Changing a nanobody against a bacterial diadenosine polyphosphate hydrolase

The target is a bacterial diadenosine polyphosphate hydrolase: MNCPFCKINNVILETPLFKVIRDKYPVAPGHTLIIPKRHAVTYFDLTGEEVDELWTMVGEIKVGLDNEFEPDGYNVGFNVGETAGQTVMHCHIHIIPRYSGDMEDPRGGVRGVIPDKQKY

The starting binder is a nanobody, numbered sequentially along its chain: QVQLVESGGGLVQAGGSLRLSCAASGAKSRFAIMTWFRQAPGKEREFVAAVLGKSGITTYLPSVKGRFTISRDNAKNTVYLQMSSLKPEDTAVYYCGGGTILSAFNSENYDYWGQGTQVTVSS

Computed backbone of the complex, before any changes:
Amino acid sequence: MNCPFCKINNVILETPLFKVIRDKYPVAPGHTLIIPKRHAVTYFDLTGEEVDELWTMVGEIKVGLDNEFEPDGYNVGFNVGETAGQTVMHCHIHIIPRYSGDMEDPRGGVRGVIPDKQKY
Amino acid sequence: QVQLVESGGGLVQAGGSLRLSCAASGAKSRFAIMTWFRQAPGKEREFVAAVLGKSGITTYLPSVKGRFTISRDNAKNTVYLQMSSLKPEDTAVYYCGGGTILSAFNSENYDYWGQGTQVTVSS
Repeated sequence: MNCPFCKINNVILETPLFKVIRDKYPVAPGHTLIIPKRHAVTYFDLTGEEVDELWTMVGEIKVGLDNEFEPDGYNVGFNVGETAGQTVMHCHIHIIPRYSGDMEDPRGGVRGVIPDKQKY
Repeated sequence: QVQLVESGGGLVQAGGSLRLSCAASGAKSRFAIMTWFRQAPGKEREFVAAVLGKSGITTYLPSVKGRFTISRDNAKNTVYLQMSSLKPEDTAVYYCGGGTILSAFNSENYDYWGQGTQVTVSS
């Protein structure tokens, strides 16, 4: 099976359980993916040890992105299943730096996964 | 005025152990990531190991994994490389580096480097 995330080159950081890359199709400067080395399909397939290391890494990567890009905010998340927009069936967590003015009205944040429901 | 000073290198027989130390000092010596790279004569500088600042999460060159352990003492602002089961191919000058960008494998992304310490492993 040809999984694009099982054979990742050009990693910027590797840990015992994860590889870290910049997203190939970034939505903003510094858009980063955290990808388990094991072929786990979704976040909910991760082991307890993987989950613990993942969230520790999110904090470390945020500090590194602060230093490199000085963003004004972040969205962090993942998609589970085709219905939620998962297209690569290998778990990957997005860290998306945000910059003032990058969107006309960002209020609602992740509610925008259904665009008509972002504002309330 | 950031300084990184390596120590602990020397001559050791194959199968032996060494512990390298790297003391960081200076006003801007608080790094998000610290690393060891090595360079053998006629070869490019090679990543060996890195450790993240607060968490202590580590990464290793595959050929040294299980034999080398990197660790960090934040109180002393010092990073260590415990090397065990040394092989002649581990012979190199070992350089300590520090950086603010979380990118482990590209030596150009580290802000400061020490002068290096020689490790020689004889058969």

Nothing here is measured in a lab; structures and outcomes alike are computed predictions.

Relative to the starting nanobody, our working design for now, F105W is predicted to bind far worse. The binder's F105 sits in CDR3 and rests against target V11, I12, L13 and E14, a stretch that is mostly strand. With tryptophan there, the binder cannot be placed reliably on the target. Both side chains are aromatic, so the likely problem is that the larger ring does not fit. The working design keeps F105.

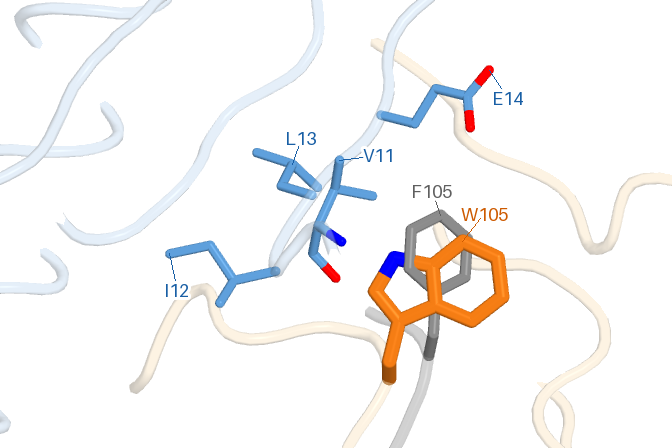
F105W beside target V11, I12, L13 and E14, with the old side chain in gray, the new one in orange and target residues in blue. Throughout, dashed lines are the polar contacts of just the one model drawn; only those that persist from model to model count as bonds in the text.

Candidate I57L/F105A is predicted to be a severely compromised binder. In the working design, I57 of CDR2 lies against target T15 and T56, while F105 covers the strand. Leucine moves the branch point of the first side chain, and alanine removes the ring of the second. No dependable complex emerges. Lost packing is a reasonable guess, but the two changes cannot be judged separately.

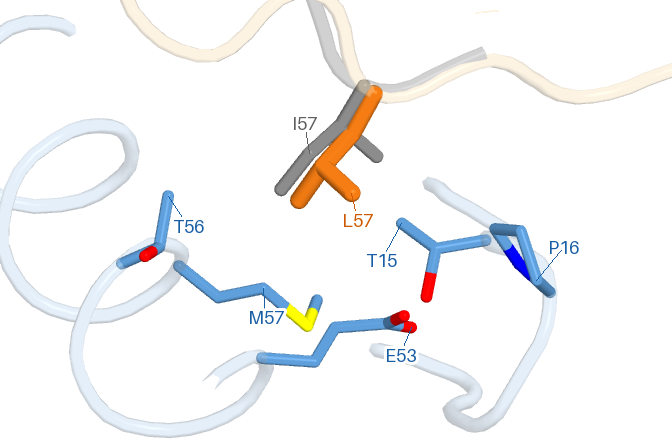
I57L with target T15, P16, E53, T56 and M57.

With T100S, the prediction is that the nanobody binds about the same. Binder T100, in CDR3, touches target N67 and hydrogen-bonds to it through the backbone. Serine preserves both interactions, which suggests that threonine's extra methyl group contributes little. Binder T59 also picks up packing against target E14, but with no overall gain, T100 stays.

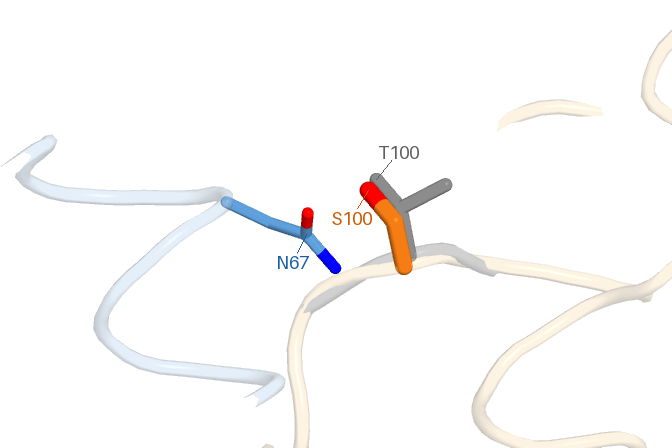
T100S next to target N67.

After S55G/T58I/T100I/F105S, the binder is expected to show a large loss in affinity. Its S55, in CDR2, hydrogen-bonds to target E60 through both backbone and side chain, and glycine has no hydroxyl to offer. Binder T58 only grazes target E14, T15 and P16. The candidate also alters the side chain beside target N67 and gives up the F105 ring. It has no trustworthy placement, so we cannot tell which loss matters most.

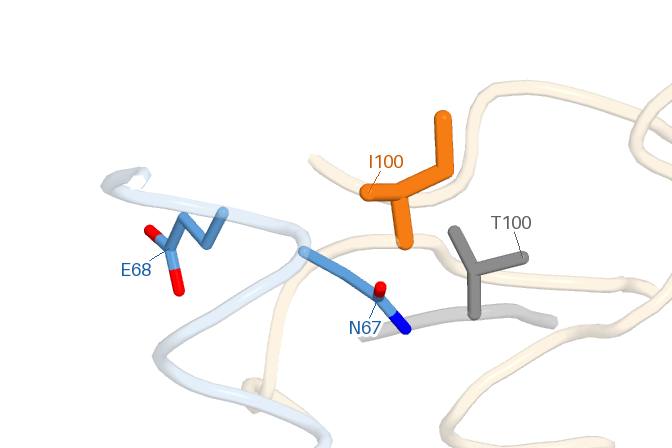
T100I near target N67 and E68.

The binder is changed by S55N/A104S, and what follows is a severe predicted impairment of binding. Binder A104, in CDR3, forms a backbone-to-backbone hydrogen bond with target I12. Serine could in principle keep that bond, and asparagine could still donate one to target E60, yet the binding geometry becomes uncertain. The contacts do not explain why such modest changes cost so much.

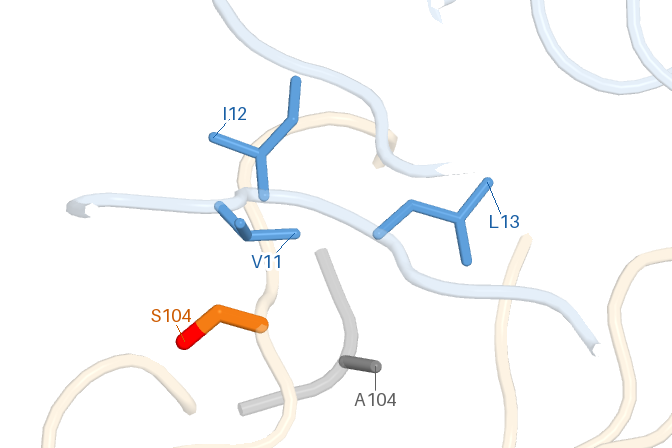
A104S alongside target V11, I12 and L13.

Compared with the working design, L52R/T59S is expected to bind far worse. Both positions belong to CDR2, where L52 leans on target L13 and E60, and T59 hydrogen-bonds to the backbone of target E14. Arginine might look like a natural partner for E60, but no convincing complex results. Perhaps a long, charged side chain cannot replace leucine's compact packing, although T59S may share the blame.

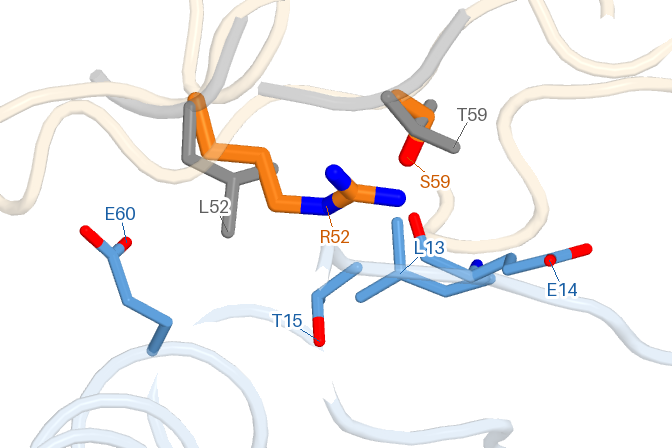
L52R and T59S, laid onto the earlier design's pose, with target L13, E14, T15 and E60.

Candidate L52S/F105V behaves in the prediction as a much weaker binder. Binder L52 and F105 reach target L13 from different loops, and this candidate shrinks both. Its position on the target is unresolved, leaving no new contacts to inspect. A plausible reading is that too little nonpolar surface remains to cover that leucine and its neighbors.

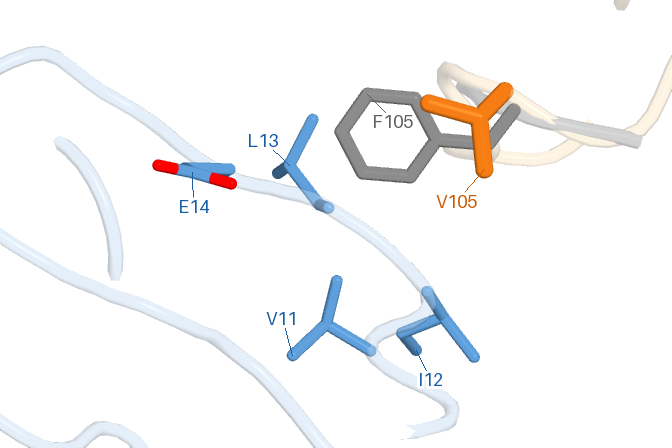
F105V, superimposed on the earlier design's pose, against target V11, I12, L13 and E14.

The story with F105Q is that modelled binding is far worse. Glutamine puts a flexible, polar amide where the binder's flat ring meets target V11 through E14, and no reliable arrangement is found. Like F105W, this is a single change, so the loss can be assigned to position 105. Together they suggest that the site is selective for phenylalanine's shape and nonpolar surface.

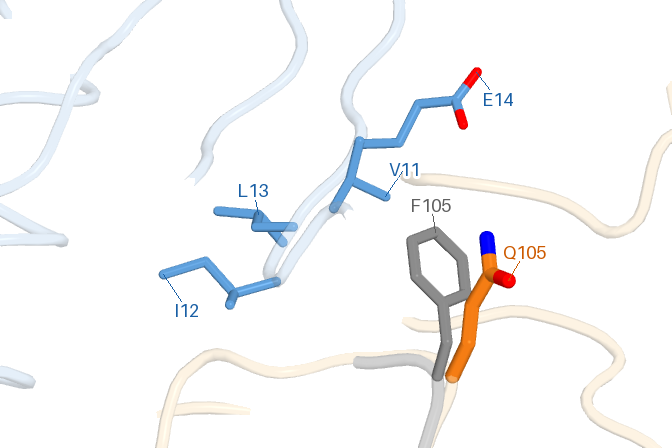
F105Q facing target V11, I12, L13 and E14.

After S55K/T58H/S103W/F105Y, the binder shows a loss in predicted affinity. Its K55 lies against target T56 and gives up serine's hydrogen bonds to E60, while its H58 remains peripheral. In CDR3, W103 packs against target I12 and R22, where serine only brushed I12. Binder Y105 keeps target L13 and hydrogen-bonds to the E14 backbone, but loses the broader packing of phenylalanine. Binder I57 also reaches target M57. The losses at 55 and 105 may outweigh these additions, and none of the changes is kept.

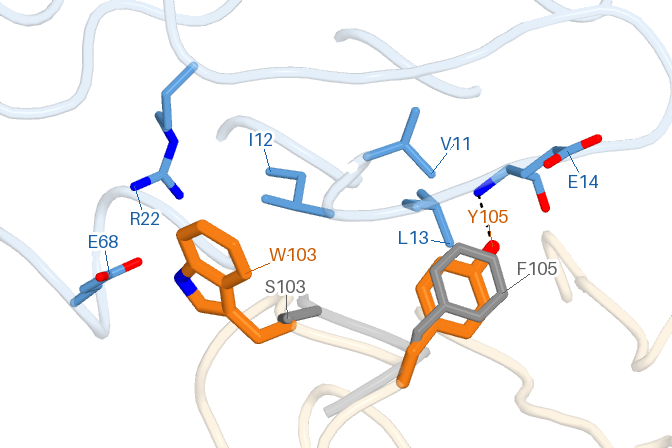
F105Y and S103W with target V11, I12, L13, E14, R22 and E68.

Changing the binder by G53N/S55F/T100Y/F105A leads to a large impairment in computed binding. Its G53, in CDR2, makes only glancing contact with target E60. The candidate adds bulk there, replaces the neighboring S55 hydroxyl with a ring, puts another ring beside target N67 and removes the ring at 105. No credible complex is obtained, and either crowding or lost contacts could be responsible.

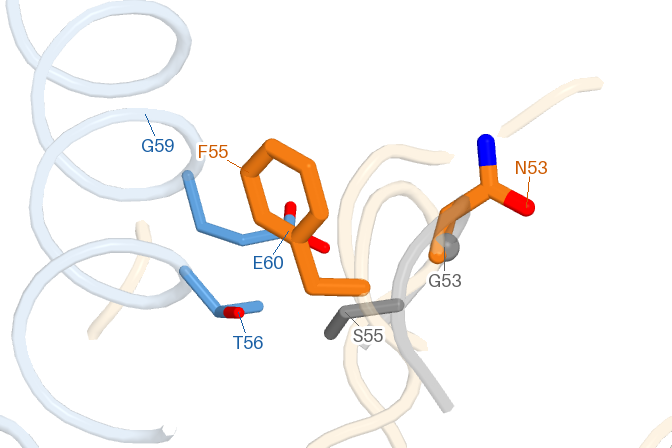
S55F and G53N, placed on the earlier design's pose, near target T56, G59 and E60.

Relative to the working design, K54R/S103E is predicted to bind better. Binder R54, in CDR2, stays at the margin much as lysine did, skimming target E60 and now V63. Binder E103 turns serine's faint contact with target I12 into packing and forms a salt bridge with target R22, though it also approaches the like charge of target E68. Elsewhere, binder L52 and I57 gain contact with target M57, and binder T59 packs against target E14. The salt bridge is the most apparent explanation, but neither change is tested alone. Both enter the working design.

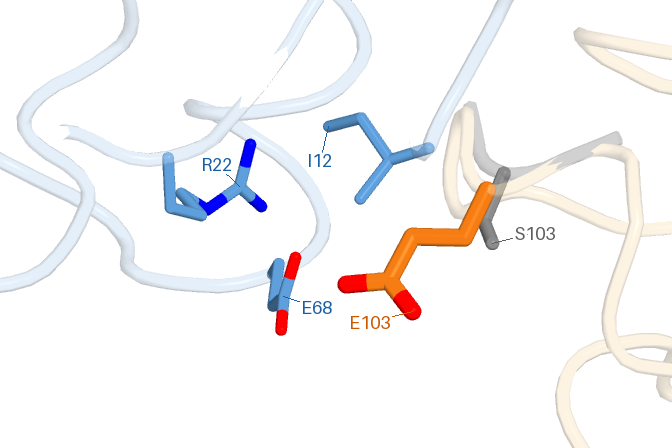
S103E among target I12, R22 and E68.

Candidate G56H/F105H is modelled as a badly compromised binder next to this new working design. Binder G56, in CDR2, scarcely meets target E60, but glycine can allow loop shapes that other residues resist. At 105, histidine offers target V11 through E14 a smaller, more polar ring. With no reliable placement, either explanation remains possible.

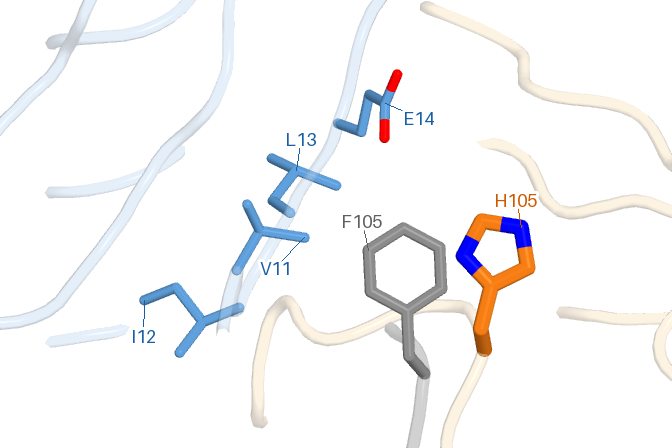
F105H beside target V11, I12, L13 and E14.

For L102G, the upshot is far worse predicted binding. In the working design, L102 of CDR3 nestles against target L13 and E60, spanning a strand and a helix. Without that side chain, the binder has no well-defined position. This single change shows that the position matters, probably because glycine both removes hydrophobic packing and makes the loop more flexible.

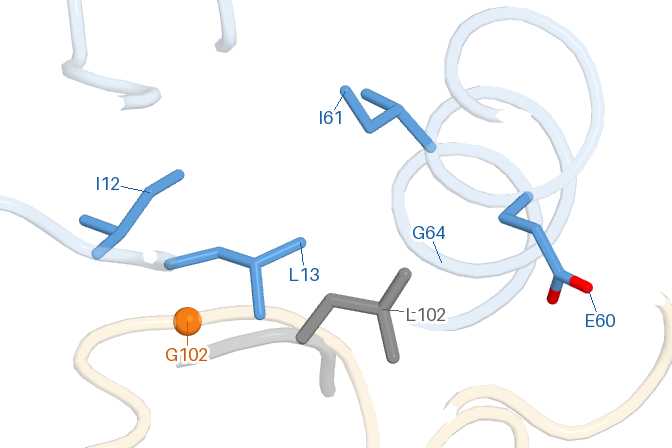
L102G with target I12, L13, E60, I61 and G64.

After R54E/F105S, affinity is expected to fall far below that of the working design. The first change puts a negative charge near target E60, and the second strips the ring from target V11 through E14. The resulting complex is too uncertain to read. Repulsion may contribute, but given the sensitivity of position 105, this says little about position 54 itself.

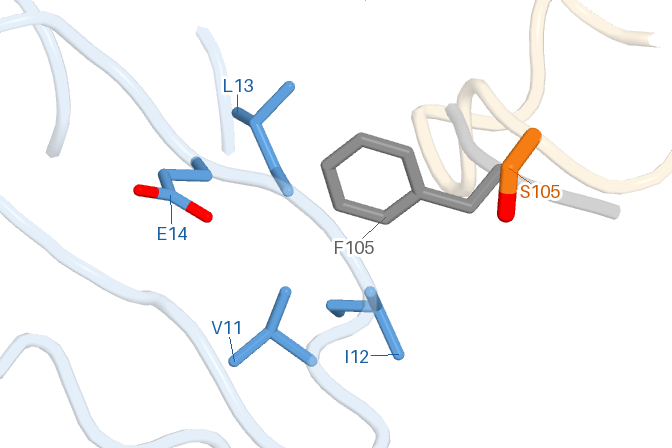
F105S next to target V11, I12, L13 and E14.

The binder is changed by S55T, and predicted binding is impaired. Its T55 retains serine's hydrogen bonds and packing with target E60 and even adds contact with target T56. However, binder L52 loses its contact with target M57. The extra methyl group may nudge CDR2 out of its preferred fit, a reminder that keeping local contacts does not guarantee an equal result. S55 stays.

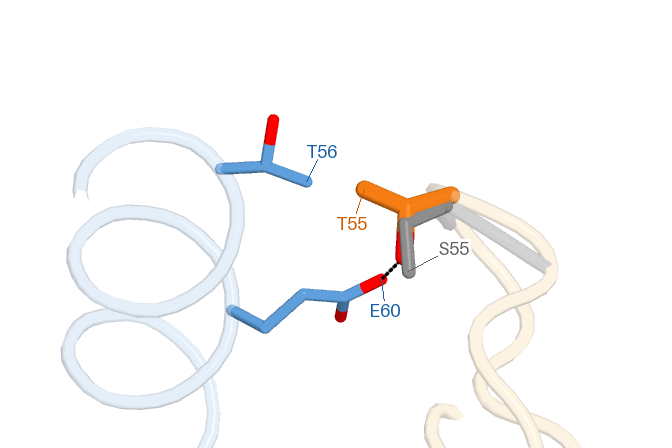
S55T alongside target T56 and E60.

Against the working design, R54W/S55A/I57E/L102G is predicted to bind far worse. It puts a bulky ring at the margin, removes the hydroxyl that bonds to target E60, and introduces a charge where binder I57 meets target T15, T56 and M57. No dependable structure of the complex results. Since L102G is already very damaging alone, we learn little about the other three changes.

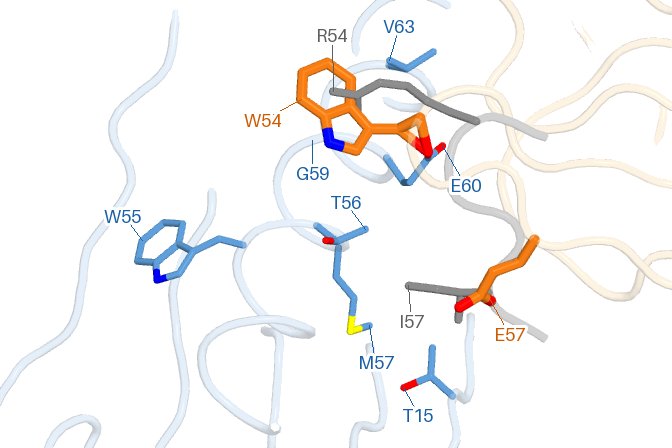
R54W and I57E with target T15, W55, T56, M57, G59, E60 and V63.

Candidate A104M behaves as an improved binder in the prediction. Its M104 keeps alanine's backbone hydrogen bond to target I12 and extends over target L13 and E14. Binder R54 gains a backbone hydrogen bond to target E60, while binder L52 loses target L13 and M57, and binder I57 also loses M57. Methionine's flexible, nonpolar side chain seems to cover the strand well enough to make this exchange worthwhile. A104M is carried forward.

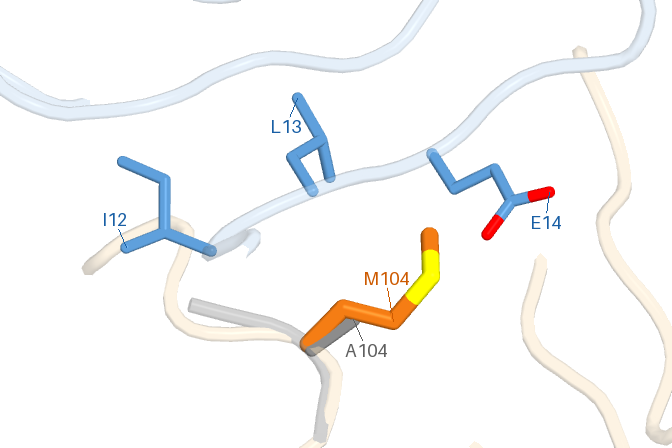
A104M beside target I12, L13 and E14.

With K28T/S29A/A32L/I33M, all in CDR1, the nanobody is predicted to bind better than the working design. Positions 28 and 29 have no lasting target contact before or after, and M33 loses isoleucine's faint touch on target L13. Binder L32 now rests on target E60, which alanine hardly reached. Binder R30 gains packing and a backbone hydrogen bond with target N67. Meanwhile, binder L102 trades target L13 and E60 for I12, and binder R54 loses packing against E60. Bringing CDR1 into the interface plausibly explains the gain, though no single change can be credited. All four are kept.

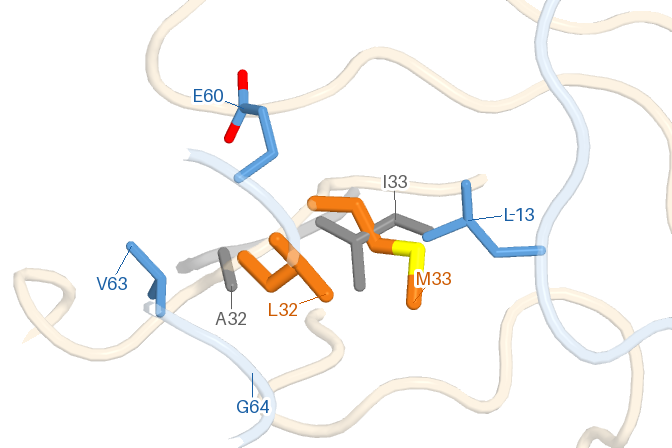
A32L and I33M with target L13, E60, V63 and G64.

The best design overall carries K28T/S29A/A32L/I33M/K54R/S103E/A104M. It is predicted to bind far better than the starting nanobody, and its interface is modelled with confidence.

Its sequence is: QVQLVESGGGLVQAGGSLRLSCAASGATARFLMMTWFRQAPGKEREFVAAVLGRSGITTYLPSVKGRFTISRDNAKNTVYLQMSSLKPEDTAVYYCGGGTILEMFNSENYDYWGQGTQVTVSS

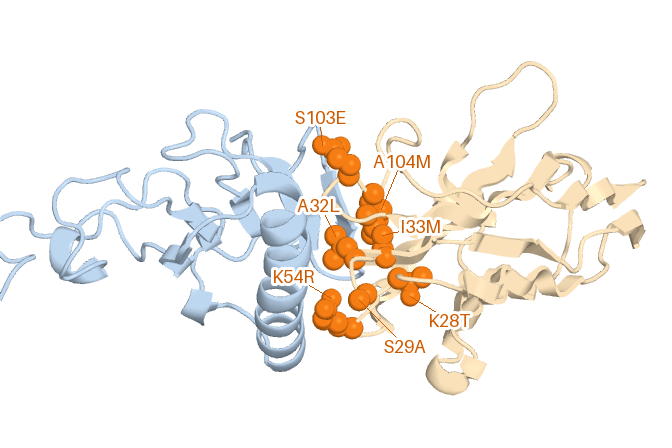
The whole final complex, with the target in pale blue, the binder in pale orange and side chains that differ from the start as orange spheres.

The predictions favor a binder that engages both the target's V11 to T15 stretch and its helical surface from T56 to E68. Along the first, they favor phenylalanine at binder position 105, and methionine at 104 to add packing to a backbone hydrogen bond. Binder T59 supplies a hydrogen bond to the target's E14 backbone. An acidic residue at 103 can pair with target R22, although its benefit is seen only together with K54R.

On the helical side, the predictions favor a small hydroxyl side chain at binder position 55, with serine preferred to threonine for bonding to target E60. Binder L32, L52 and the backbone of R54 surround that same glutamate. Hydrophobic side chains bridge the two surfaces: binder I57 meets target T15, P16 and T56, and binder L102 ends up against target I12, I61, G64 and L65. Binder R30 and T100 hold target N67, with serine tolerated at 100, and binder I101 lies against target E68.

The clearest changes to avoid are tryptophan or glutamine at 105, glycine at 102 and threonine at 55, each unfavorable alone. Every combination that replaces L52, S55, I57 or F105 also fares worse, though blame there is harder to assign. Overall, the predictions favor preserving these central side chains and adding contacts from nearby positions where small residues leave target surface unused.